Binder replacements against a Streptococcus HAD hydrolase-like protein

The target was a HAD hydrolase-like protein from Streptococcus, possibly a single domain of it: MTYKFLLFDLDHTLLDFDTAEDIALTQFLEEQGVTEIQTYKDYYIPMNKGLWRDLEQGRITKPELVNTRFSRLFAHFGIEKDGAELALLYQQHIAQQGQTYAGASELLDSLTEADYEIYGATNGITAIQTGRMDHSDISPYFNHIFISEQMGT

The starting design was an 89-residue minibinder: MKFSREFILEIAEFFAEKVGKEKLDEILEFLYNFGQLNNNSDGYFFGDFYDKEENKPQIIVFFDDDKEDVKEGVEKVLEENKKKKKKKQ

This is the structural model for those sequences.
Amino acid sequence: MTYKFLLFDLDHTLLDFDTAEDIALTQFLEEQGVTEIQTYKDYYIPMNKGLWRDLEQGRITKPELVNTRFSRLFAHFGIEKDGAELALLYQQHIAQQGQTYAGASELLDSLTEADYEIYGATNGITAIQTGRMDHSDISPYFNHIFISEQMGT
Amino acid sequence: MKFSREFILEIAEFFAEKVGKEKLDEILEFLYNFGQLNNNSDGYFFGDFYDKEENKPQIIVFFDDDKEDVKEGVEKVLEENKKKKKKKQ
């Protein structure tokens, strides 16, 4: 009775967050009537990375990050918008983006053939991460995915 | 900290149900220490949770900032698995 458990952090290891973010931002910004899409992305992407770093260092909470990052984006361009409403709209787009890095499914298949049980862990938002996994080709390899959002709101 | 103590406890309890509830404190300490090390942006791979012959529980954790480090670490795990199978033949 020997157990071999693999626990993966999902984003930036198996799920291609950069591709998912790029596509979802385009869809979201078009929906908001933005014409200068790349200009908005160029500001948002480094800002959002900084907010996640602030979260990891305890300088911001996850609800504050999630509900303000888009109001911060639009405020930079002089537009007042409700950040919590924007967060829900963006969620509808990003939750459909299940892109994986090239070779991810082959890697997980090799581990399964070697009798490893595969698990995931993430700090992400439950609706987003379950949606992204449901849209990915790697979801069938996972026995379970732990999502730490259960503490946020 | 990347993961809260409550989240790490949830994960540890899940694996303790699989390997033996008496192992909970060992699994918890392993996951907690590993999570603290990964906050320094180093990708780490463990082989066995602890090394006992036969029926040993094994938890290998991949926390990484870089997909290339994960790929390299998985290749090490697969190579070590092949060596163990050859030695037991």
């Amino acid at each position: 009775m020997t157990y071999k458990f693999l626990l993966f952090d999902l984003d930036h290891t198996l799920l291609d967050f950069d591709t998912a973010e790029d596509i979802a931002l385009t869809q979201f910004l078009e929906e908001q009537g933005v014409t200068e899409i790349q200009t908005y992305k160029d500001y948002y992407i480094p800002m959002n990375k900084g907010l996640w770093r602030d979260l990891e260092q305890g300088r911001i909470t996850k609800p504050e990050l999630v509900n303000t990052r888009f109001s911060r984006l639009f405020a930079h361009f002089g537009i007042e918008k409700d950040g919590a409403e924007l967060a829900l709209l963006y969620q509808q787009h990003i939750a459909q983006q299940g892109q994986t890095y090239a070779g991810a499914s082959e890697l997980l298949d090799s581990l399964t053939e070697a009798d490893y049980e595969i698990y995931g862990a993430t700090n992400g938002i439950t609706a987003i991460q379950t949606g992204r996994m449901d849209h990915s080709d790697i979801s069938p390899y996972f026995n379970h995915i732990f999502i730490s959002e259960q503490m946020g709101t | 900290m990347k993961f809260s103590r409550e989240f790490i406890l949830e994960i540890a309890e899940f694996f303790a149900e699989k390997v033996g509830k008496e192992k909970l404190d060992e699994i918890l300490e392993f996951l907690y220490n590993f999570g603290q090390l990964n906050n320094n942006s180093d990708g780490y791979f463990f082989g066995d949770f602890y090394d006992k012959e036969e029926n040993k529980p094994q938890i290998i954790v991949f926390f990484d900032d870089d997909k290339e480090d994960v790929k390299e670490g998985v290749e090490k795990v697969l190579e070590e698995n092949k060596k163990k199978k050859k030695k037991k033949q």

All structures and binding effects described here were computed, and none was measured.

The first mutant combined Phe7Asp and Gln58Lys, and its predicted effect was negative. In the binder's first helix, Phe7 had rested against target Ala121, Phe146, Ile147 and Ser148, whereas aspartate reached only Ser148. The binder shifted, and position 58, in its second strand, lost backbone hydrogen bonds to target Tyr3 and Phe5. A small charged group was probably a poor cover for the largely nonpolar patch.

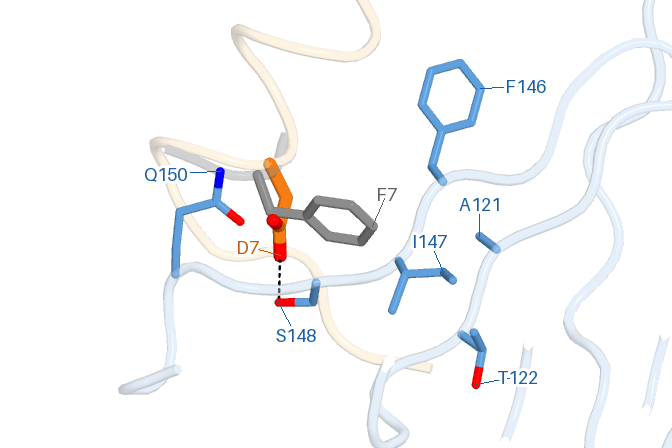
Phe7Asp beside target Ala121, Phe146, Ile147 and Ser148, with the old side chain gray, the new one orange and target residues blue. Dashes in these pictures mark polar contacts in a single prediction; some don't hold up in repeat predictions, and the text doesn't count them.

With Lys18Phe and Lys67Ser, the modelled interaction got weaker. Phenylalanine in the first helix lay against target Tyr3 and Phe5 but could not keep the lysine's salt bridge to Glu117. In the third helix, the short serine lost contact with target Tyr101. Either loss could have contributed.

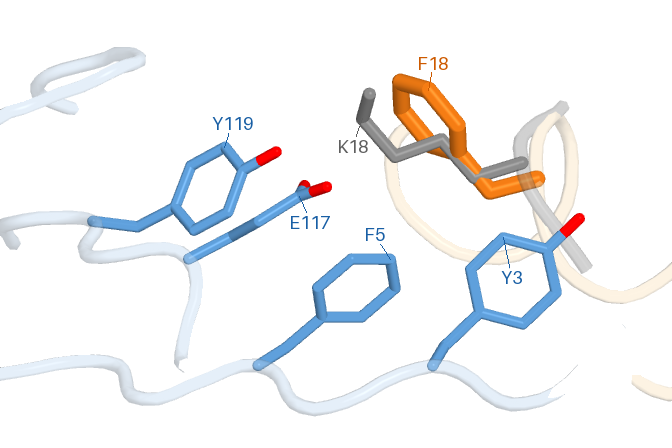
Lys18Phe with target Tyr3, Phe5, Glu117 and Tyr119.

Lys18Ile, Phe62Glu, Phe63Asn and Val77Leu were together computed to be unfavorable. Binder Phe62 had touched target Leu6 and Phe8 and paired its backbone with Leu7 and Asp9, while Phe63 touched Asp9. Neither polar replacement held a steady contact, which plausibly loosened the strand. In the shifted pose, binder Ile18 lacked the salt bridge, and Leu77 moved from target Tyr116 to Gly103, Ala104 and Leu107.

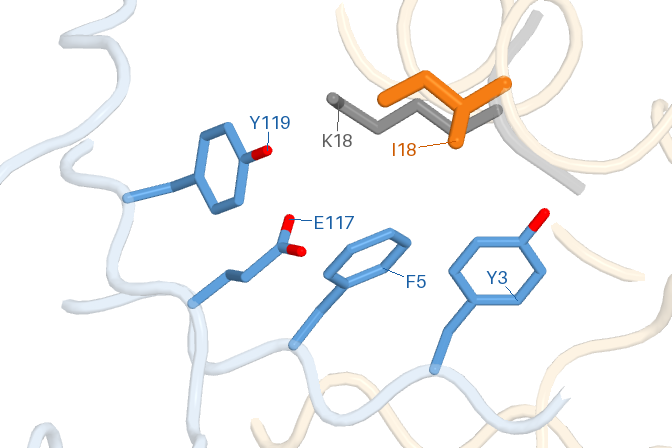
Lys18Ile with target Tyr3, Phe5 and Glu117.

For Phe3Tyr, Glu10Ser, Gln58Glu and Phe62Leu, the predicted effect was about neutral. Near the binder's N terminus, tyrosine's added hydroxyl allowed hydrogen bonds to target Asp9 and the Ala121 backbone. However, the pose moved, binder Glu58 lost its strand pairing, and Leu62 paired with target Phe5 instead. Position 10 stayed peripheral. Gains and losses may have cancelled, and the starting design was kept.

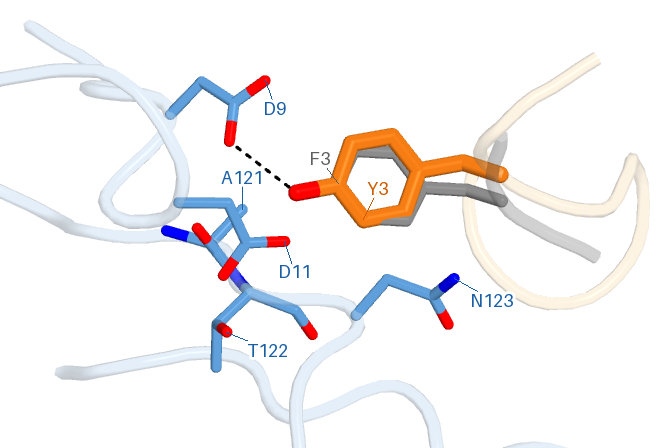
Phe3Tyr with target Asp9, Ala121, Thr122 and Asn123.

Lys2Gly with Val74Phe left the modelled interaction about as strong as before. The glycine's backbone hydrogen-bonded to target Asn123. Val74, in the binder's third helix, had fitted against target Phe8, Leu107 and Leu111, but the larger ring only grazed Leu111 in a shifted pose. The contacts did not explain why this cost so little.

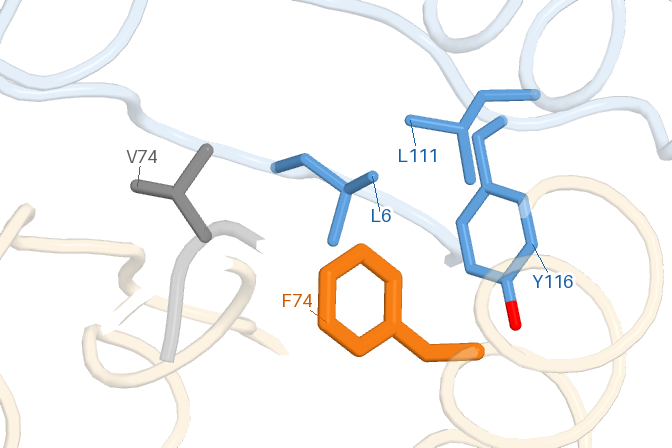
Val74Phe near target Leu6, Leu111 and Tyr116, with the old binder laid onto the new pose.

The pair Lys18Arg and Leu78Glu had a negative predicted effect. Arginine kept the lysine's contacts and added a hydrogen bond to target Tyr119. Glutamate, in the binder's third helix, gave up the leucine's packing against target Ser110 and Leu111. Placing a charge by that nonpolar leucine seemed the likelier cause.

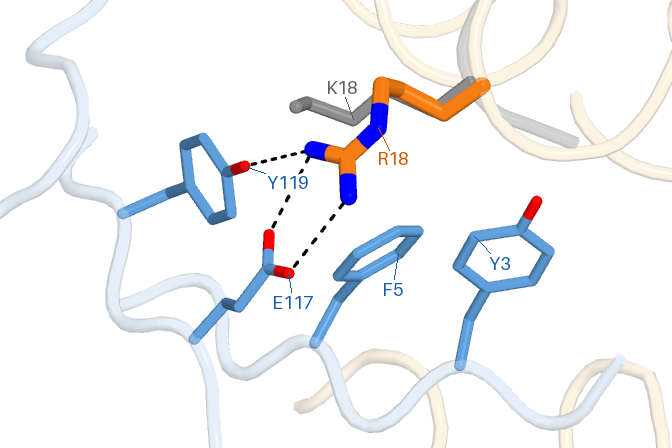
Lys18Arg with target Tyr3, Phe5, Glu117 and Tyr119.

Ile59Glu and Val61Ile were computed to make little difference. The binder's second strand slipped by one residue, so that positions 59 and 61 took over the backbone bonds to target Tyr3, Phe5 and Leu7. Since such bonds need no particular side chain, the slip may have preserved the pairing.

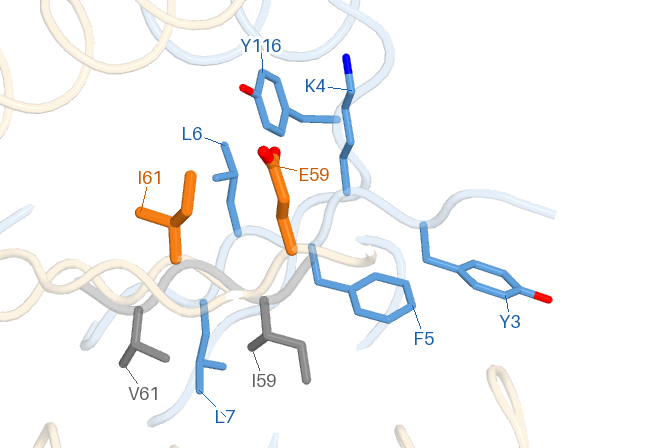
Val61Ile and Ile59Glu along target Tyr3, Lys4, Phe5, Leu6 and Leu7.

A mutant with Phe15Tyr, Leu31Val, Pro57Leu and Val61Ile was also predicted to be roughly neutral. Tyrosine in the first helix kept an aromatic ring against target Phe5 and Tyr119 but lost Phe146. On the strand, binder Leu57 gained packing with target Tyr3 and Phe5, and Ile61 stayed on Leu7. In the second helix, binder Val31 dropped only a marginal contact.

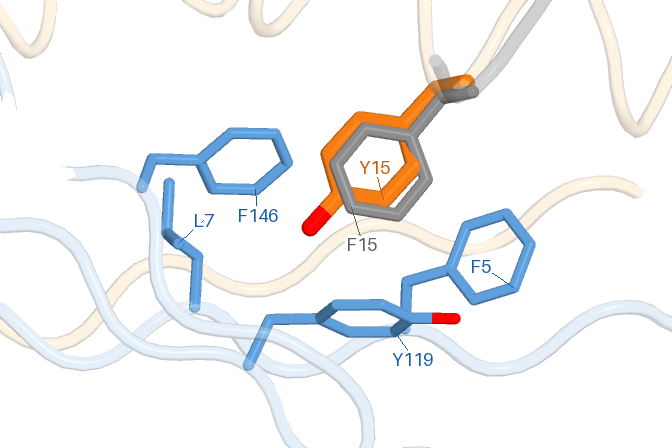
Phe15Tyr with target Phe5, Leu7, Tyr119 and Phe146.

Val19Gly and Phe62Trp made the modelled interaction weaker. Glycine removed the first-helix side chain that had touched target Tyr3 and Phe5. Tryptophan, perhaps too bulky for its site, lost the packing and backbone bonds of Phe62 and only brushed target Leu7. As the binder moved, its third helix lost contacts too.

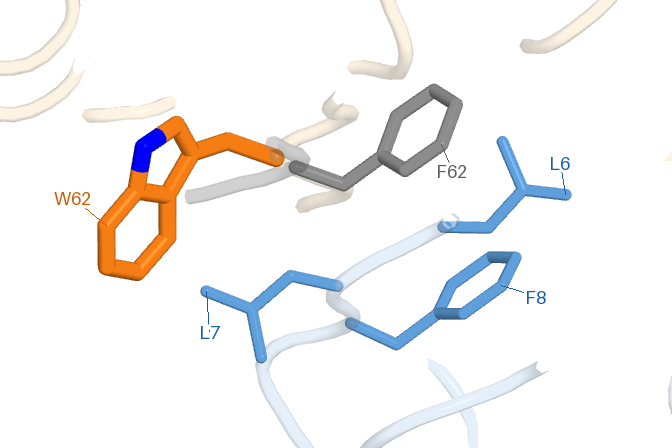
Phe62Trp with target Leu6, Leu7 and Phe8.

For Phe15Arg with Lys67Ser, the predicted effect was strongly negative. The complex could not be placed reliably, so the new contacts were unknown. Binder Phe15 had sat among target Phe5, Tyr119 and Phe146, where a charge would probably be hard to bury, although the serine may have shared the blame.

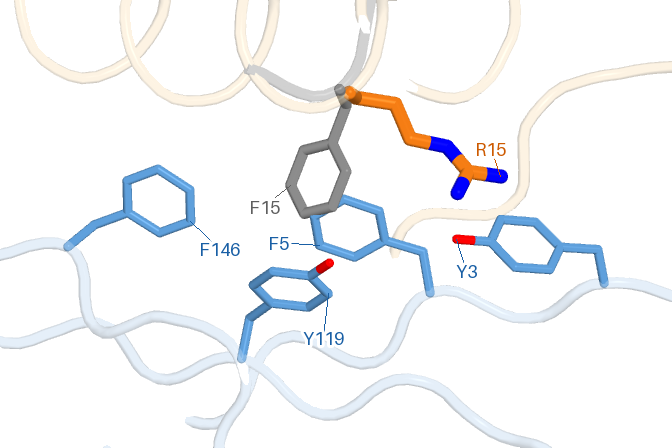
Phe15Arg and target Tyr3, Phe5, Tyr119 and Phe146.

Phe7Tyr, Glu54Lys, Val61Glu and Asp66Glu were computed to be highly unfavorable. Again, no dependable arrangement emerged. Binder positions 54 and 66 had been marginal, so suspicion fell on the charge replacing Val61 against target Leu7 and on the hydroxyl added beside target Phe146.

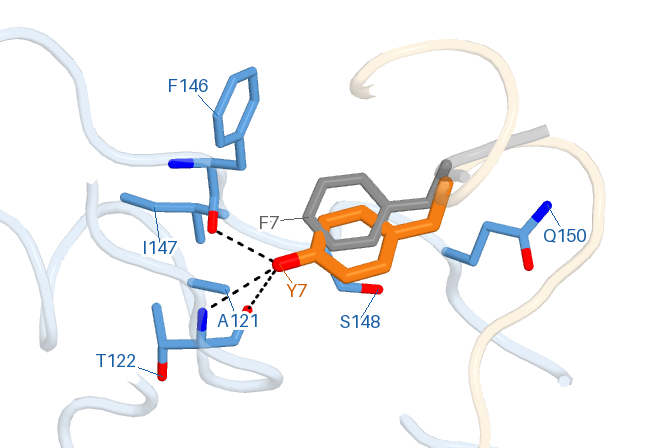
Phe7Tyr and target Ala121, Phe146, Ile147 and Ser148.

With Lys56Gly, Gln58Glu, Val74Ala and Asn81Leu, the modelled interaction hardly changed. On the binder strand, position 56 remained marginal and Glu58 kept its backbone pairing. In the third helix, Ala74 retained only target Leu107, while Leu81 gained Tyr116, perhaps in compensation. The starting design remained the best design so far.

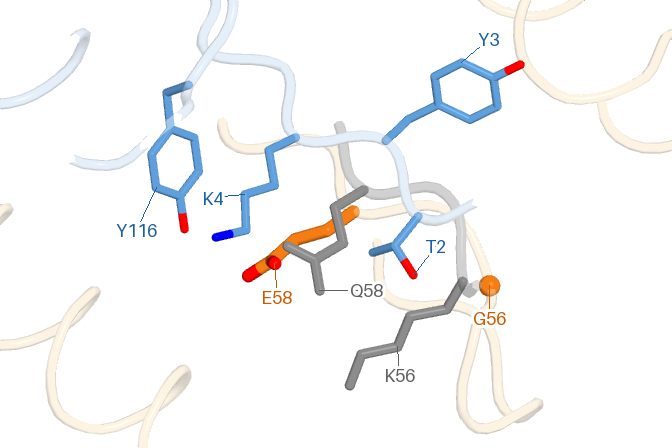
Gln58Glu and Lys56Gly with target Thr2, Tyr3, Lys4 and Tyr116.

Asp66Asn and Lys67Phe had a strongly positive predicted effect. Where the lysine had touched only target Tyr101, phenylalanine packed against Thr13, Leu14, Tyr101, Ala104 and Leu107. In the preceding binder loop, Asn66 turned a faint contact with target His12 into backbone pairing. Filling a nonpolar site and securing the loop probably both helped, though neither replacement was tested alone. The gain came despite losing the salt bridge from binder Lys18, and this mutant became the best design so far.

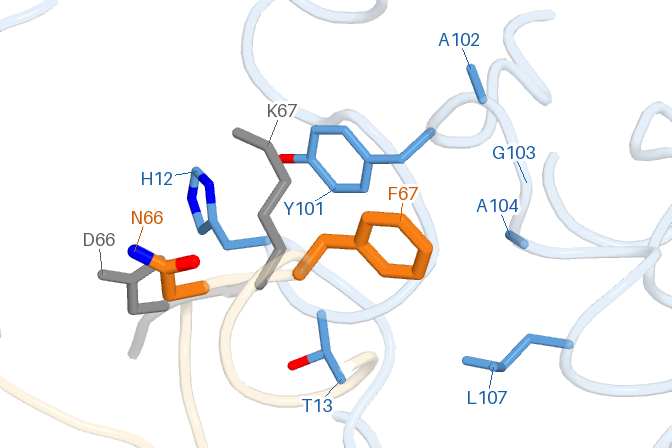
Lys67Phe and Asp66Asn with target His12, Thr13, Tyr101, Ala104 and Leu107.

On that new background, Phe7Tyr and Asp64Pro were computed to be unfavorable. The loop proline kept a backbone hydrogen bond to target Thr13. Tyrosine bonded to the backbone of target Thr122 and Phe146, but binder Phe3 lost its packing on target Ala121, Thr122 and Asn123. The new hydroxyl may have displaced this useful neighbor.

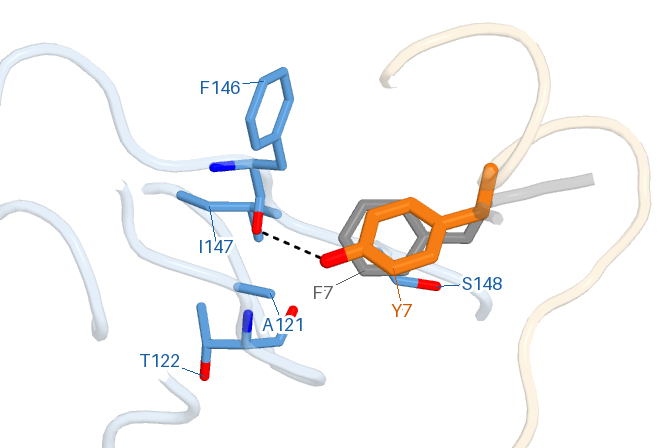
Phe7Tyr with target Ala121, Thr122, Phe146, Ile147 and Ser148.

The modelled interaction got stronger with Phe3Tyr, Pro57Asn, Ile60Thr and Asn81Leu. Binder Tyr3 kept the ring's packing, reached target Ser148, and hydrogen-bonded to Asp9 and the backbone of Ala121 and Thr122. Binder Asn57 added a bond to the backbone of target Tyr3, Thr60 preserved the strand pairing, and Leu81 gave up a bond to target Lys4. The tyrosine was a plausible contributor, but it had appeared earlier in a neutral mutant, so the credit stayed with the group. All four replacements were carried forward.

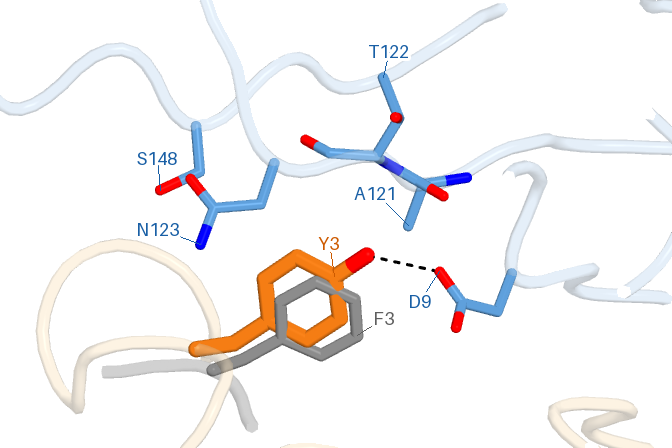
Phe3Tyr with target Asp9, Ala121, Thr122, Asn123 and Ser148.

Tyr3His, Phe15Leu, Lys18Arg and Ile59Val made the modelled interaction much weaker than in the best design so far. The shorter histidine lost the tyrosine's hydrogen bonds and most of its packing, and binder Leu15 no longer reached target Tyr119. Binder Val59 stayed on target Phe5, and Arg18 restored the salt bridge to Glu117, which apparently could not offset the two lost aromatic anchors.

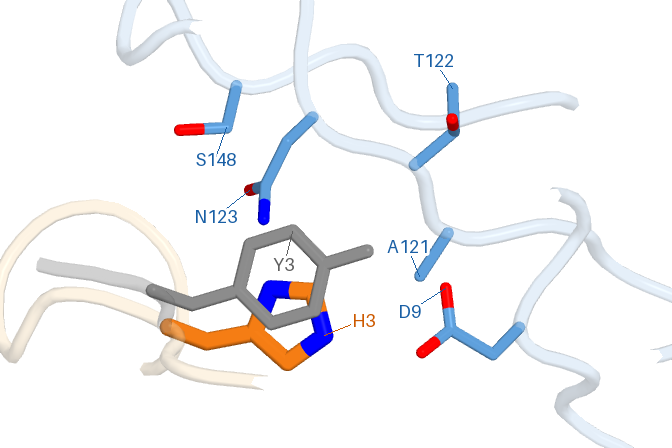
Tyr3His with target Asp9, Ala121, Thr122, Asn123 and Ser148.

The best design overall carried Phe3Tyr, Pro57Asn, Ile60Thr, Asp66Asn, Lys67Phe and Asn81Leu. Its modelled interaction was much stronger than that of the starting design, and its interface was predicted with confidence.

Its sequence was: MKYSREFILEIAEFFAEKVGKEKLDEILEFLYNFGQLNNNSDGYFFGDFYDKEENKNQITVFFDDNFEDVKEGVEKVLEELKKKKKKKQ

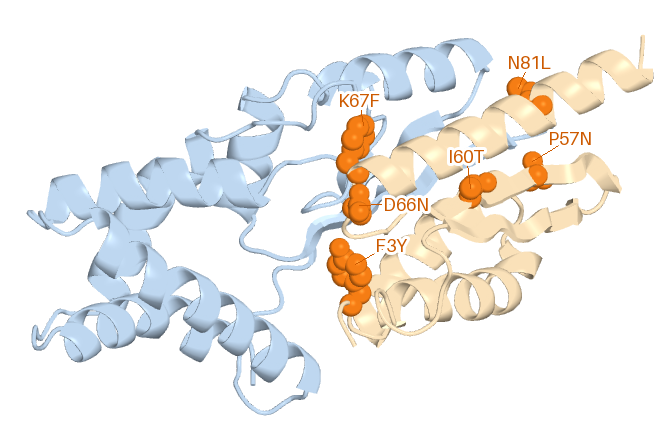
The whole final complex, with the target pale blue, the binder pale orange and side chains that differ from the start shown as orange spheres.

The predictions favored a binder strand, residues 58 to 62, paired with the backbone of target residues 3 to 9 and flanked by nonpolar helix faces. On one side, they favored phenylalanine at binder position 7 against target Phe146, an aromatic ring at 15 against target Phe5 and Tyr119, and tyrosine at 3 within reach of target Asp9. On the other, they favored phenylalanine at binder position 62 over target Leu6 and Phe8, leucine at 78 on target Leu111, and Asn66 with Phe67 at the site around target His12, Tyr101 and Leu107. Binder position 74 was tolerant, and the salt bridge to target Glu117 was dispensable. Although every mutant combined replacements, the predictions argued against charges at binder positions 7, 15, 61, 62 and 78, tyrosine at 7, tryptophan at 62, and smaller side chains at 3, 15, 19 and 67.